# Editing a helical minibinder against an SCP2 domain-containing protein

The starting design is an 89-residue minibinder that lays its first and third helices against a largely helical face of the target, an SCP2 domain-containing protein.

Target sequence: MSMEIPSIHLRHLWQRFQQTLETEAAEQFLSLLLNIMRLMFAINHDYRENIRKFDGRYQFNSKDGKMTVGAIFSDGRLEVEERVIDNPHITVSFRDGRTLFNFLLAPKQDILGSMLRQDVQTDGNLNYLYRFGFLAKRLQLMMTPG

Starting binder: KKKKKKKELDEFDEFEDEVFKEFVKFFHEIFDKFGDPDGDIDEIFDVFEKNADSFEKLAKKNKDDHIAKIVIEVFKQFFFFFYRIFLQQ

Folding the sequences together gives this model.
């Protein structure tokens, strides 16, 4: 007789989390990530310096049409708009939420491999995607327990 | 006059550092509860509510509503993210 009810509860939560990530959590995760970035830019000088002279217009979509998020870097700030924006420097389309998580949160990002596996499709200047990946990785490190 | 400006800059630096520390603390508390084998959605939302109130008070101390607006948006996105996870069917 198992007395590991907490382990069963945690497994259930992780299963729920996993299923959510595969279907709908991606729609909210990117917005959460971008808004955490906005906060960190506003309150952390070192992080803010990474975008001081950077202008970048990003369109993020999911292939199922359920996620449409624009990110605009200008004037040392980030603005997040849940719509199709004008004149993106790059449009990035993710196959699904797991692909988005893997791309953004992996210890070693593999942009070319992700594109070859068709996990990510891009239209525009890839240097913008590498810059975004750097910003996301830097954020991940800032939030890691010390 | 210059002493006044330096005091204002020191207070702004202190404010940014205070917000950063509180946010990192909140971030870790949320994930500690999420990974807790006894984890309960009510406990997670209690952490959210406690820290949201604390951040709102902290952000209102600053003249710049920009940080306060961003804090509110971040906590809204956290709420929707965890709500969606626990709404899983």
């Amino acid at each position: 007789m198992s007395m590991e009810i907490p382990s069963i509860h945690l497994r259930h939560l992780w299963q729920r989390f996993q299923q959510t990530l595969e279907t709908e959590a991606a729609e909210q995760f990117l917005s959460l990530l971008l808004n955490i970035m906005r906060l960190m830019f506003a309150i952390n000088h070192d992080y803010r310096e990474n975008i001081r002279k950077f202008d970048g217009r990003y369109q993020f979509n999911s292939k199922d049409g359920k996620m449409t998020v624009g990110a605009i870097f200008s004037d040392g700030r980030l603005e997040v708009e849940e719509r199709v924006i004008d004149n993106p420097h790059i449009t990035v389309s993710f196959r699904d939420g797991r692909t988005l998580f893997n791309f953004l949160l992996a210890p070693k990002q593999d942009i070319l491999g992700s594109m070859l596996r068709q996990d990510v499709q891009t239209d525009g200047n890839l240097n913008y995607l590498y810059r975004f990946g750097f910003l996301a990785k830097r954020l991940q490190l800032m939030m890691t327990p010390g | 006059k210059k002493k006044k400006k330096k005091k204002e800059l020191d207070e702004f630096d202190e404010f940014e550092d205070e917000v950063f520390k509180e946010f990192v603390k909140f971030f870790h508390e949320i994930f500690d509860k999420f990974g807790d084998p006894d984890g309960d959605i009510d406990e997670i939302f209690d952490v959210f509510e406690k820290n949201a109130d604390s951040f709102e008070k902290l952000a209102k101390k600053n003249k710049d509503d920009h940080i306060a607006k961003i804090v509110i948006e971040v906590f809204k996105q956290f709420f929707f993210f965890f709500y969606r996870i626990f709404l899983q069917q």

From helix 1, binder Phe20, Phe23 and Phe27 cover a hydrophobic patch formed by target Ile36, Leu39, Met40, Ile43 and Met143. Helix 3 runs from target Ile43 past Leu39 and Leu32 to Phe17, with salt bridges to target Arg38 and Glu24.

All structures and outcomes here are computed, and none has been confirmed by experiment. Each mutant is built on and compared with the best design so far, called the reference.

## Mutant 1: positions 28 and 73

The binder edits are histidine 28 to glutamate and glutamate 73 to aspartate. His28 hydrogen-bonds to the backbone of target Met143 and touches Pro145, while Glu73 forms a salt bridge with target Arg38.

The mutant ranks worse. Asp73 keeps the salt bridge, but the binder shifts and Glu28 ends up against target Leu13. Losing the histidine's backbone hydrogen bond is a plausible cause, although the shorter acid may contribute.

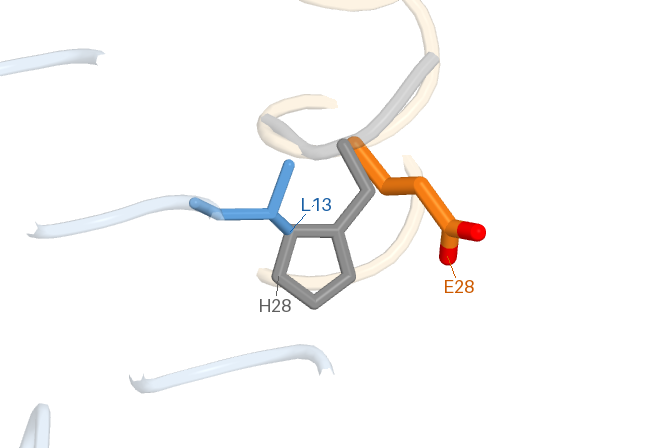
Histidine 28 to glutamate near target Leu13, with the old binder overlaid on the new pose (old side chain gray, new one orange, target residues blue). Throughout, dashed lines are the polar contacts of just the one model drawn; the description keeps to bonds found in a majority of the models.

## Mutant 2: positions 16 and 81

Here glutamate 16 goes to lysine and phenylalanine 81 to serine. Glu16 rests on target Ile43, and Phe81 sits among target Phe17, Ala25, Gln28, Phe29 and Leu32.

Predicted binding is far weaker, and no reliable complex emerges. Serine would leave a mostly hydrophobic pocket unfilled, though the charge reversal at 16 could also hurt.

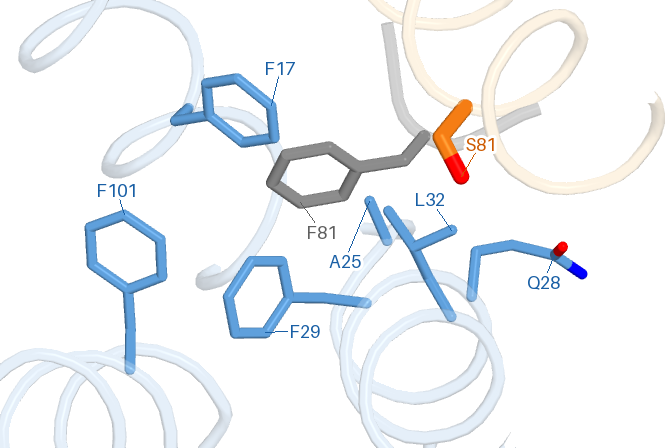
Phenylalanine 81 to serine, with target Phe17, Ala25, Phe29 and Leu32.

## Mutant 3: positions 16 and 27

This mutant changes glutamate 16 to tyrosine and phenylalanine 27 to glycine. The old residues touch target Ile43 and Met143, respectively.

The pair is predicted to be strongly deleterious, leaving the binder's placement uncertain. Glycine removes the ring and tends to destabilize helices, which makes it the likelier culprit.

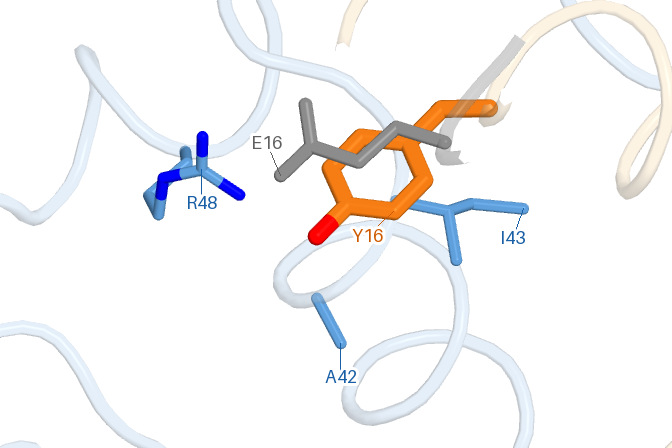
Glutamate 16 to tyrosine, beside target Ala42, Ile43 and Arg48.

## Mutant 4: positions 27 and 74

Phenylalanine 27 to leucine is paired with valine 74 to alanine. Phe27 contacts target Met143, and Val74 lies against target Asn35 and Leu39.

Predicted affinity decreases sharply, with no dependable pose. Both replacements are nonpolar but smaller, suggesting that this surface needs enough bulk as well as hydrophobicity.

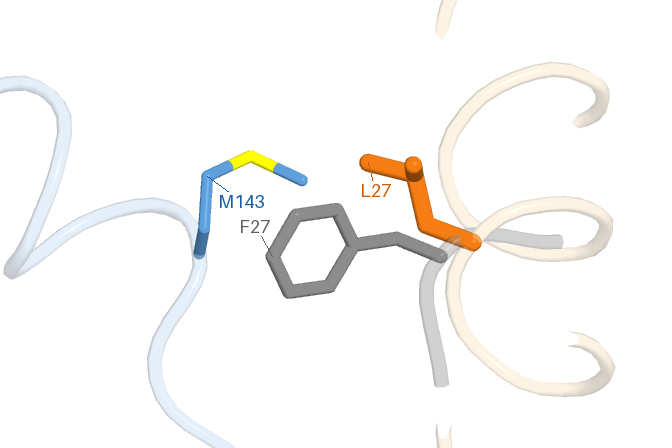
Phenylalanine 27 to leucine near target Met143, overlaid on the earlier pose.

## Mutant 5: positions 85 and 86

The edits are isoleucine 85 to glutamine and phenylalanine 86 to glutamine. Ile85 contacts target Phe17 and Thr20, whereas Phe86 only grazes target Arg16.

This mutant ranks worse. Gln85 reaches the same partners, and Gln86 makes no lasting contact. A polar amide is probably a poorer neighbor for the target's aromatic ring than isoleucine.

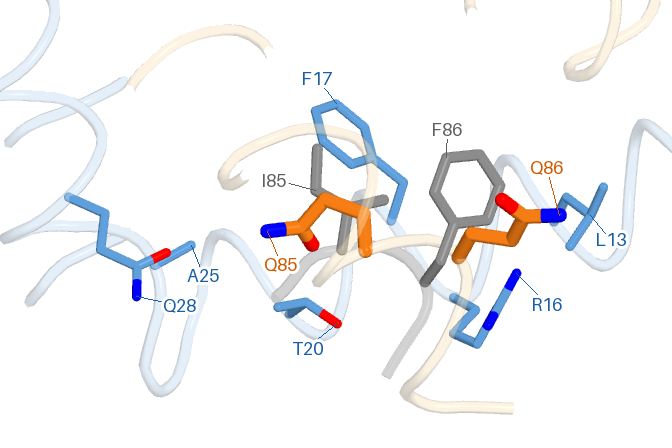
Isoleucine 85 and phenylalanine 86 to glutamine, near target Arg16, Phe17 and Thr20.

## Mutant 6: position 70

The only edit is isoleucine 70 to leucine, at a site lying against target Arg38 and Leu39.

It is predicted to be beneficial, and this mutant becomes the reference. Leu70 has the same partners, so the contacts alone do not explain the gain. Leucine branches farther from the backbone and favors helices more, which may improve the fit.

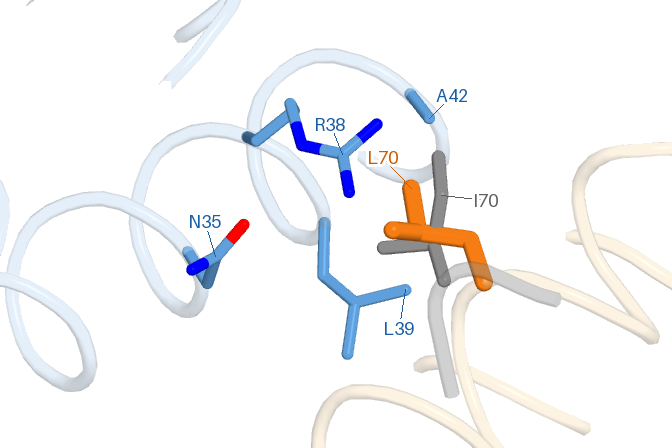
Isoleucine 70 to leucine, against target Arg38 and Leu39.

## Mutant 7: positions 24 and 66

Next come valine 24 to isoleucine and histidine 66 to tyrosine. Val24 touches target Met143, while His66 has no consistent partner.

Predicted binding is stronger, so both edits are kept. Ile24 contacts target Met142, and Tyr66 reaches target Ala42 and Arg77. Helix 1 also resettles: binder Phe27 takes over target Ile36 from Phe23, and His28 hydrogen-bonds to the backbone of target Met142. The larger side chains may cover the surface better, but their shares cannot be separated here.

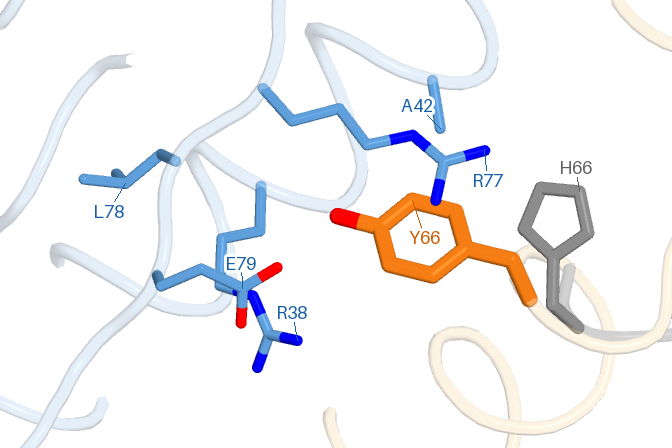
Histidine 66 to tyrosine, near target Ala42 and Arg77.

## Mutant 8: positions 28 and 74

This mutant carries histidine 28 to tryptophan and valine 74 to tryptophan. Besides its bond to target Met142, His28 touches target Met143, Thr144 and Pro145. Val74 meets target Asn35, Ile36 and Leu39.

It ranks far worse and yields no trustworthy pose. Tryptophan probably crowds one or both of these closely surrounded sites.

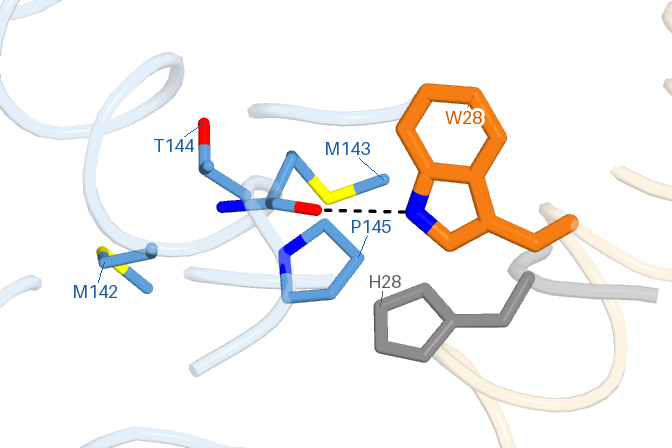
Histidine 28 to tryptophan, beside target Met142 through Pro145.

## Mutant 9: position 66

Tyrosine 66 to lysine replaces the ring resting on target Ala42 and Arg77.

The edit is predicted to be neutral, and the reference keeps its tyrosine. Lys66 finds no stable partner, so the ring's contacts appear dispensable. This hints that position 24 mattered more in mutant 7.

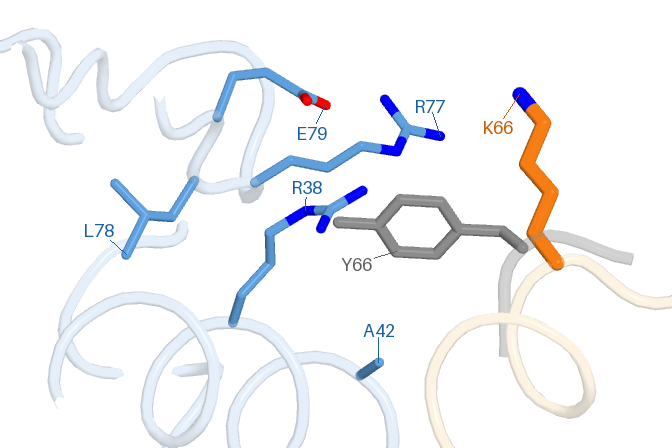
Tyrosine 66 to lysine, near target Ala42 and Arg77.

## Mutant 10: position 24

Isoleucine 24 to leucine alters a side chain that contacts target Met142.

Predicted affinity is essentially unchanged, and Ile24 stays. Leucine touches the same methionine, suggesting that either branching pattern suits the site at this size.

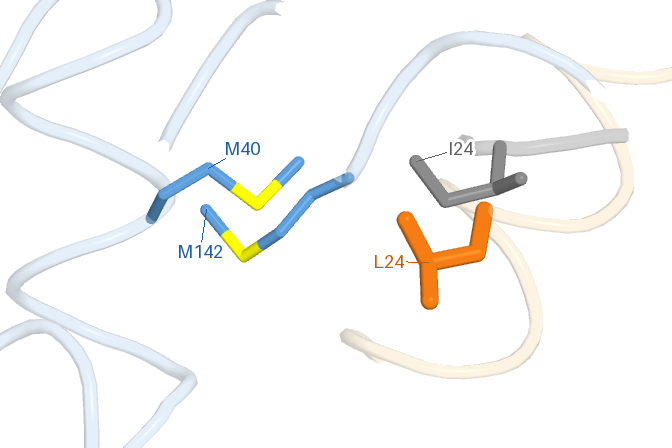
Isoleucine 24 to leucine, with target Met40 and Met142.

## Mutant 11: positions 20 and 73

The edits are phenylalanine 20 to proline and glutamate 73 to aspartate. Phe20 lies among target Met40, Ile43, Asn44 and Met142, and Glu73 pairs with target Arg38.

Predicted binding is much weaker, and the pose is unresolved. Proline is the main suspect, since it removes a well-packed ring and cannot donate the backbone hydrogen bond a helix needs.

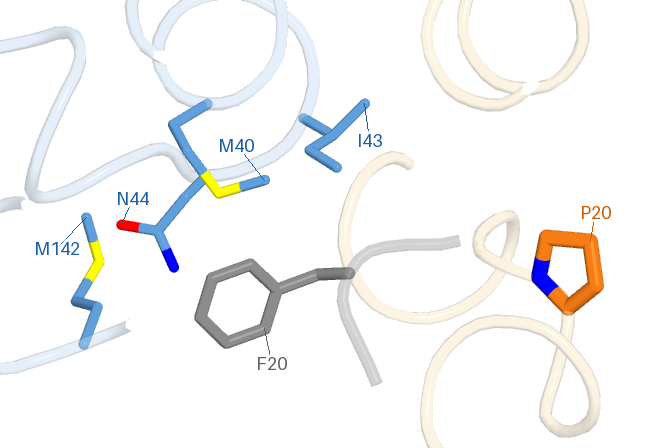
Phenylalanine 20 to proline near target Met40, Ile43 and Met142, overlaid on the earlier pose.

## Mutant 12: positions 74 and 85

Valine 74 to isoleucine comes with isoleucine 85 to valine. Val74 contacts target Asn35, Ile36 and Leu39, and Ile85 touches target Thr20.

The swap is predicted to be deleterious. Both residues keep their partners, but on helix 1, Ile24 loses target Met142 and Phe27 cedes target Ile36 to Phe23. Even one carbon added or removed may alter how the binder sits.

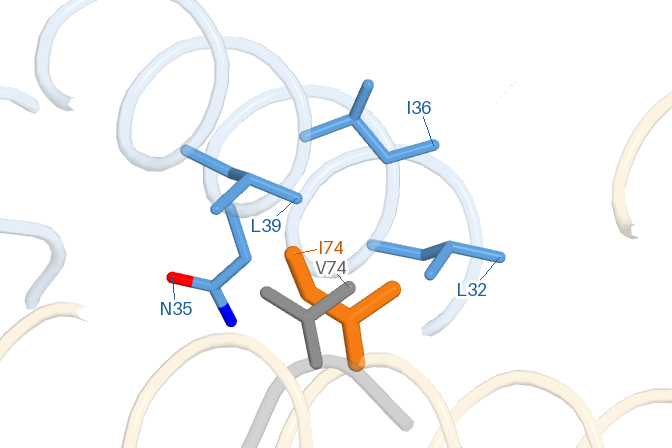
Valine 74 to isoleucine, among target Asn35, Ile36 and Leu39.

## Mutant 13: positions 35 and 73

Here the edits are glycine 35 to alanine and glutamate 73 to lysine. Gly35 has no regular target contact, while Glu73 holds the salt bridge to target Arg38.

The mutant ranks better and becomes the reference. Ala35 touches target His12 and Leu13. Lys73 lies against target Asn35, with its positive charge close to Arg38. Alanine's added packing and helix preference may outweigh that repulsion, but neither edit is tested alone. The salt bridge is evidently not essential to the prediction.

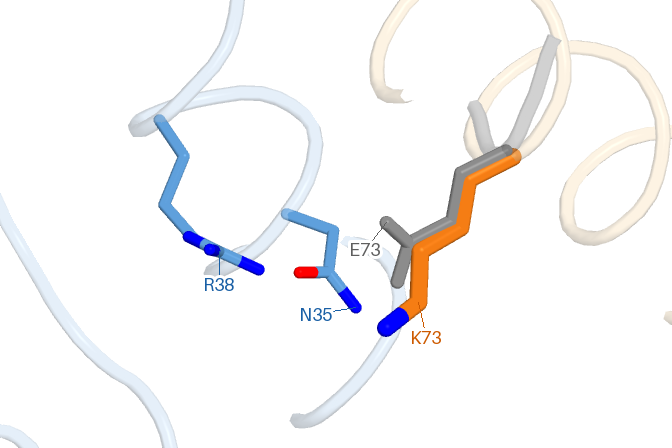
Glutamate 73 to lysine, beside target Asn35 and Arg38.

## Mutant 14: positions 27 and 70

This mutant combines phenylalanine 27 to histidine with leucine 70 to isoleucine. Phe27 spans target Ile36 and Met143, and Leu70 contacts target Arg38 and Leu39.

Predicted affinity decreases greatly. His27 hydrogen-bonds to the backbone of target Met143 but loses Ile36, and binder His28 loses its bond to target Met142. Ile70 keeps the same partners but undoes the edit from mutant 6. That reversal and a polar ring in a hydrophobic patch probably both carry a cost.

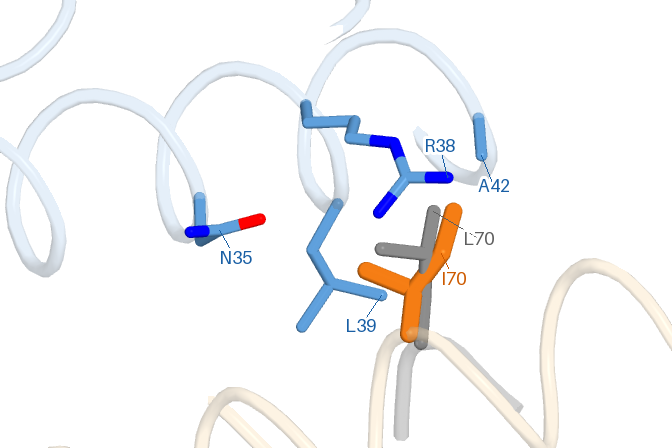
Leucine 70 to isoleucine, against target Arg38 and Leu39.

## Mutant 15: positions 24 and 27

Isoleucine 24 to phenylalanine and phenylalanine 27 to isoleucine exchange two side chains. Ile24 touches target Met142, and Phe27 touches target Ile36 and Met143.

The exchange ranks worse. Both new residues contact target Met143, and binder His28 loses its bonds to the backbone of target Met142 and Thr144. The composition is unchanged, so the ring's location seems to matter.

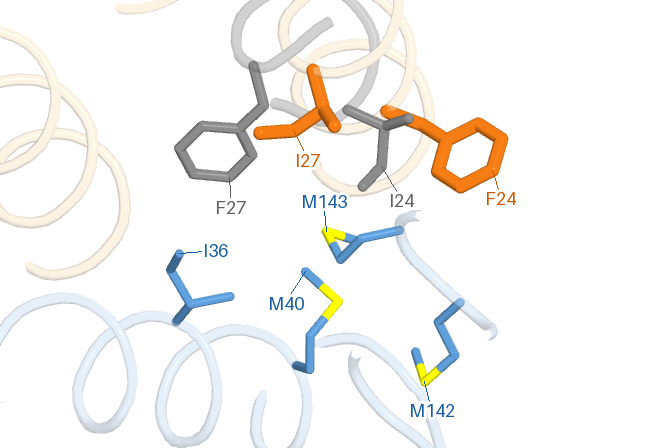
Isoleucine 24 to phenylalanine and phenylalanine 27 to isoleucine, near target Ile36, Met142 and Met143.

## Mutant 16: positions 84 and 88

The edits are arginine 84 to leucine and glutamine 88 to asparagine. Arg84 now hydrogen-bonds to target Gln28, while Gln88 has no persistent contact.

Predicted affinity increases, and both edits carry forward. Leu84 rests on target Glu24 and Ala25, and Asn88 touches target Glu22. Binder Phe80 and Phe81 also pick up target Gln28 and Ala25, respectively. Closer packing along this end of helix 3 may be worth more than the lost hydrogen bond.

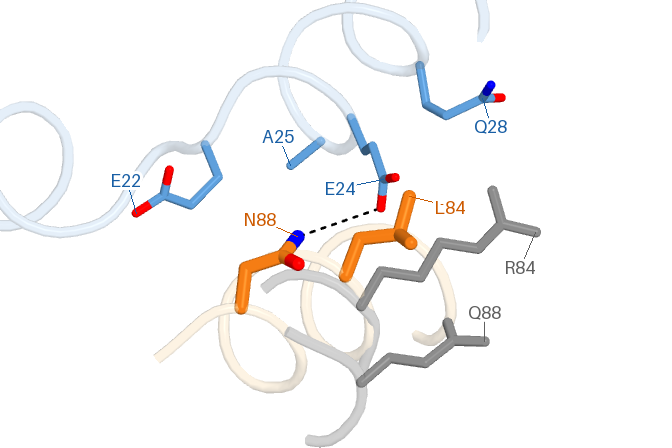
Arginine 84 to leucine and glutamine 88 to asparagine, near target Glu22, Glu24, Ala25 and Gln28.

## Mutant 17: positions 27 and 81

This mutant takes phenylalanine 27 to arginine and phenylalanine 81 to arginine. Phe27 covers target Ile36 and Met143, and Phe81 is surrounded by target Phe17, Leu21, Ala25, Phe29 and Leu32.

It ranks far worse, with no convincing placement. Burying charges among these nonpolar residues would cost them their water without offering a countercharge.

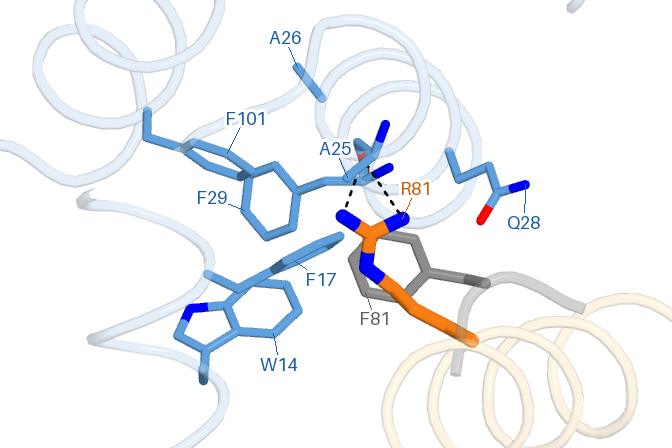
Phenylalanine 81 to arginine, among target Phe17, Ala25 and Phe29.

## Mutant 18: positions 24 and 77

Isoleucine 24 to tyrosine is combined with glutamine 77 to threonine. Ile24 contacts target Met142, and Gln77 hydrogen-bonds to target Ser31 and Asn35.

Predicted binding is weaker. Thr77 touches target Leu32 and makes neither bond, probably because it is too short. Tyr24 moves to target Met143, as phenylalanine did, and binder Phe20 loses target Ile43 and Asn44. Either edit could be responsible.

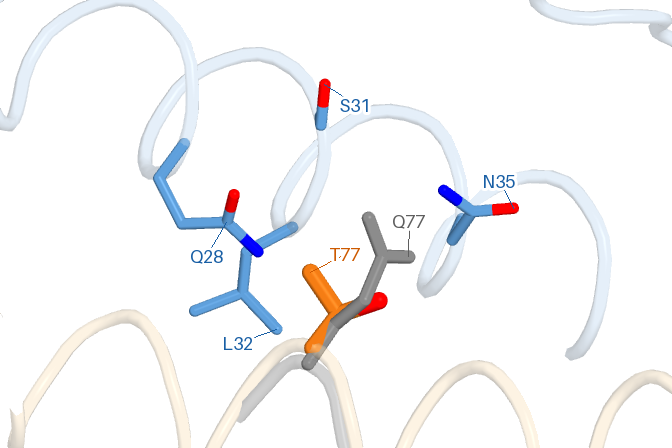
Glutamine 77 to threonine, with target Ser31, Leu32 and Asn35.

## Mutant 19: positions 36 and 85

The edits are aspartate 36 to tyrosine and isoleucine 85 to tryptophan. Asp36, in a binder loop, hydrogen-bonds through its backbone to target Arg16. Ile85 contacts target Phe17, Thr20 and Leu21.

The combination is predicted to be deleterious. Trp85 keeps those partners and adds a hydrogen bond to the backbone of target Thr20, while Tyr36 trades the Arg16 bond for contact with target His9. The lost bond may matter, but the contacts give no clear explanation.

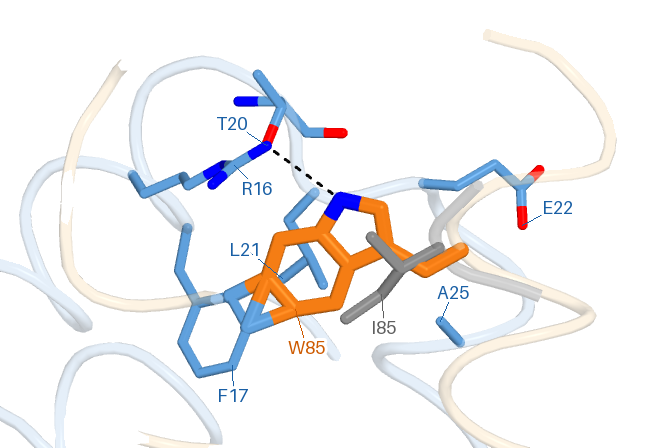
Isoleucine 85 to tryptophan, near target Phe17, Thr20 and Leu21.

## What this target wants from a binder

The best design is mutant 16, which ranks far better than the start and has a confidently predicted interface. Its new residues are Ile24, Ala35, Tyr66, Leu70, Lys73, Leu84 and Asn88.

Final binder: KKKKKKKELDEFDEFEDEVFKEFIKFFHEIFDKFADPDGDIDEIFDVFEKNADSFEKLAKKNKDDYIAKLVIKVFKQFFFFFYLIFLNQ

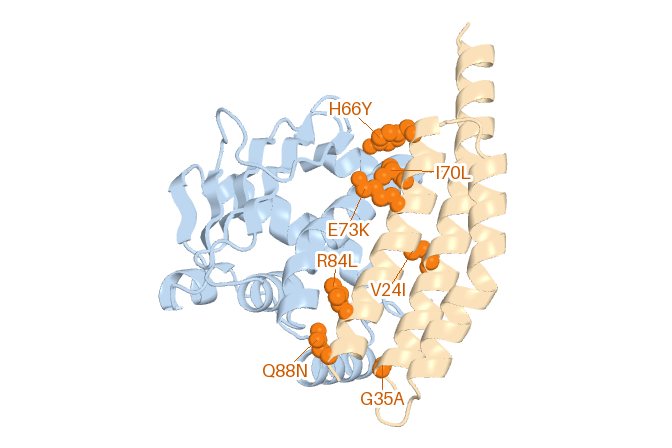
The final complex, with the target pale blue, the binder pale orange and side chains that differ from the start as orange spheres.

The predictions favor a closely fitted hydrophobic interface, though most of the evidence comes from paired edits. On the binder, they favor phenylalanine at 20 and 27 against the target's methionine-rich patch, and at 81 in the pocket by target Phe17 and Phe29. Medium aliphatic residues suit the sites around them: isoleucine or leucine at 24, leucine at 70, valine at 74 and isoleucine at 85.

Among the binder's polar residues, His28 and Gln77 look worth keeping for their hydrogen bonds. At the edges, the predictions favor Ala35 together with Lys73, and Leu84 together with Asn88, while position 66 accepts tyrosine or lysine. Neither starting salt bridge is required.

The predictions argue against small or charged replacements for the central phenylalanines, proline or glycine at the helix 1 packing sites, rings at 24, and changes of size at 74.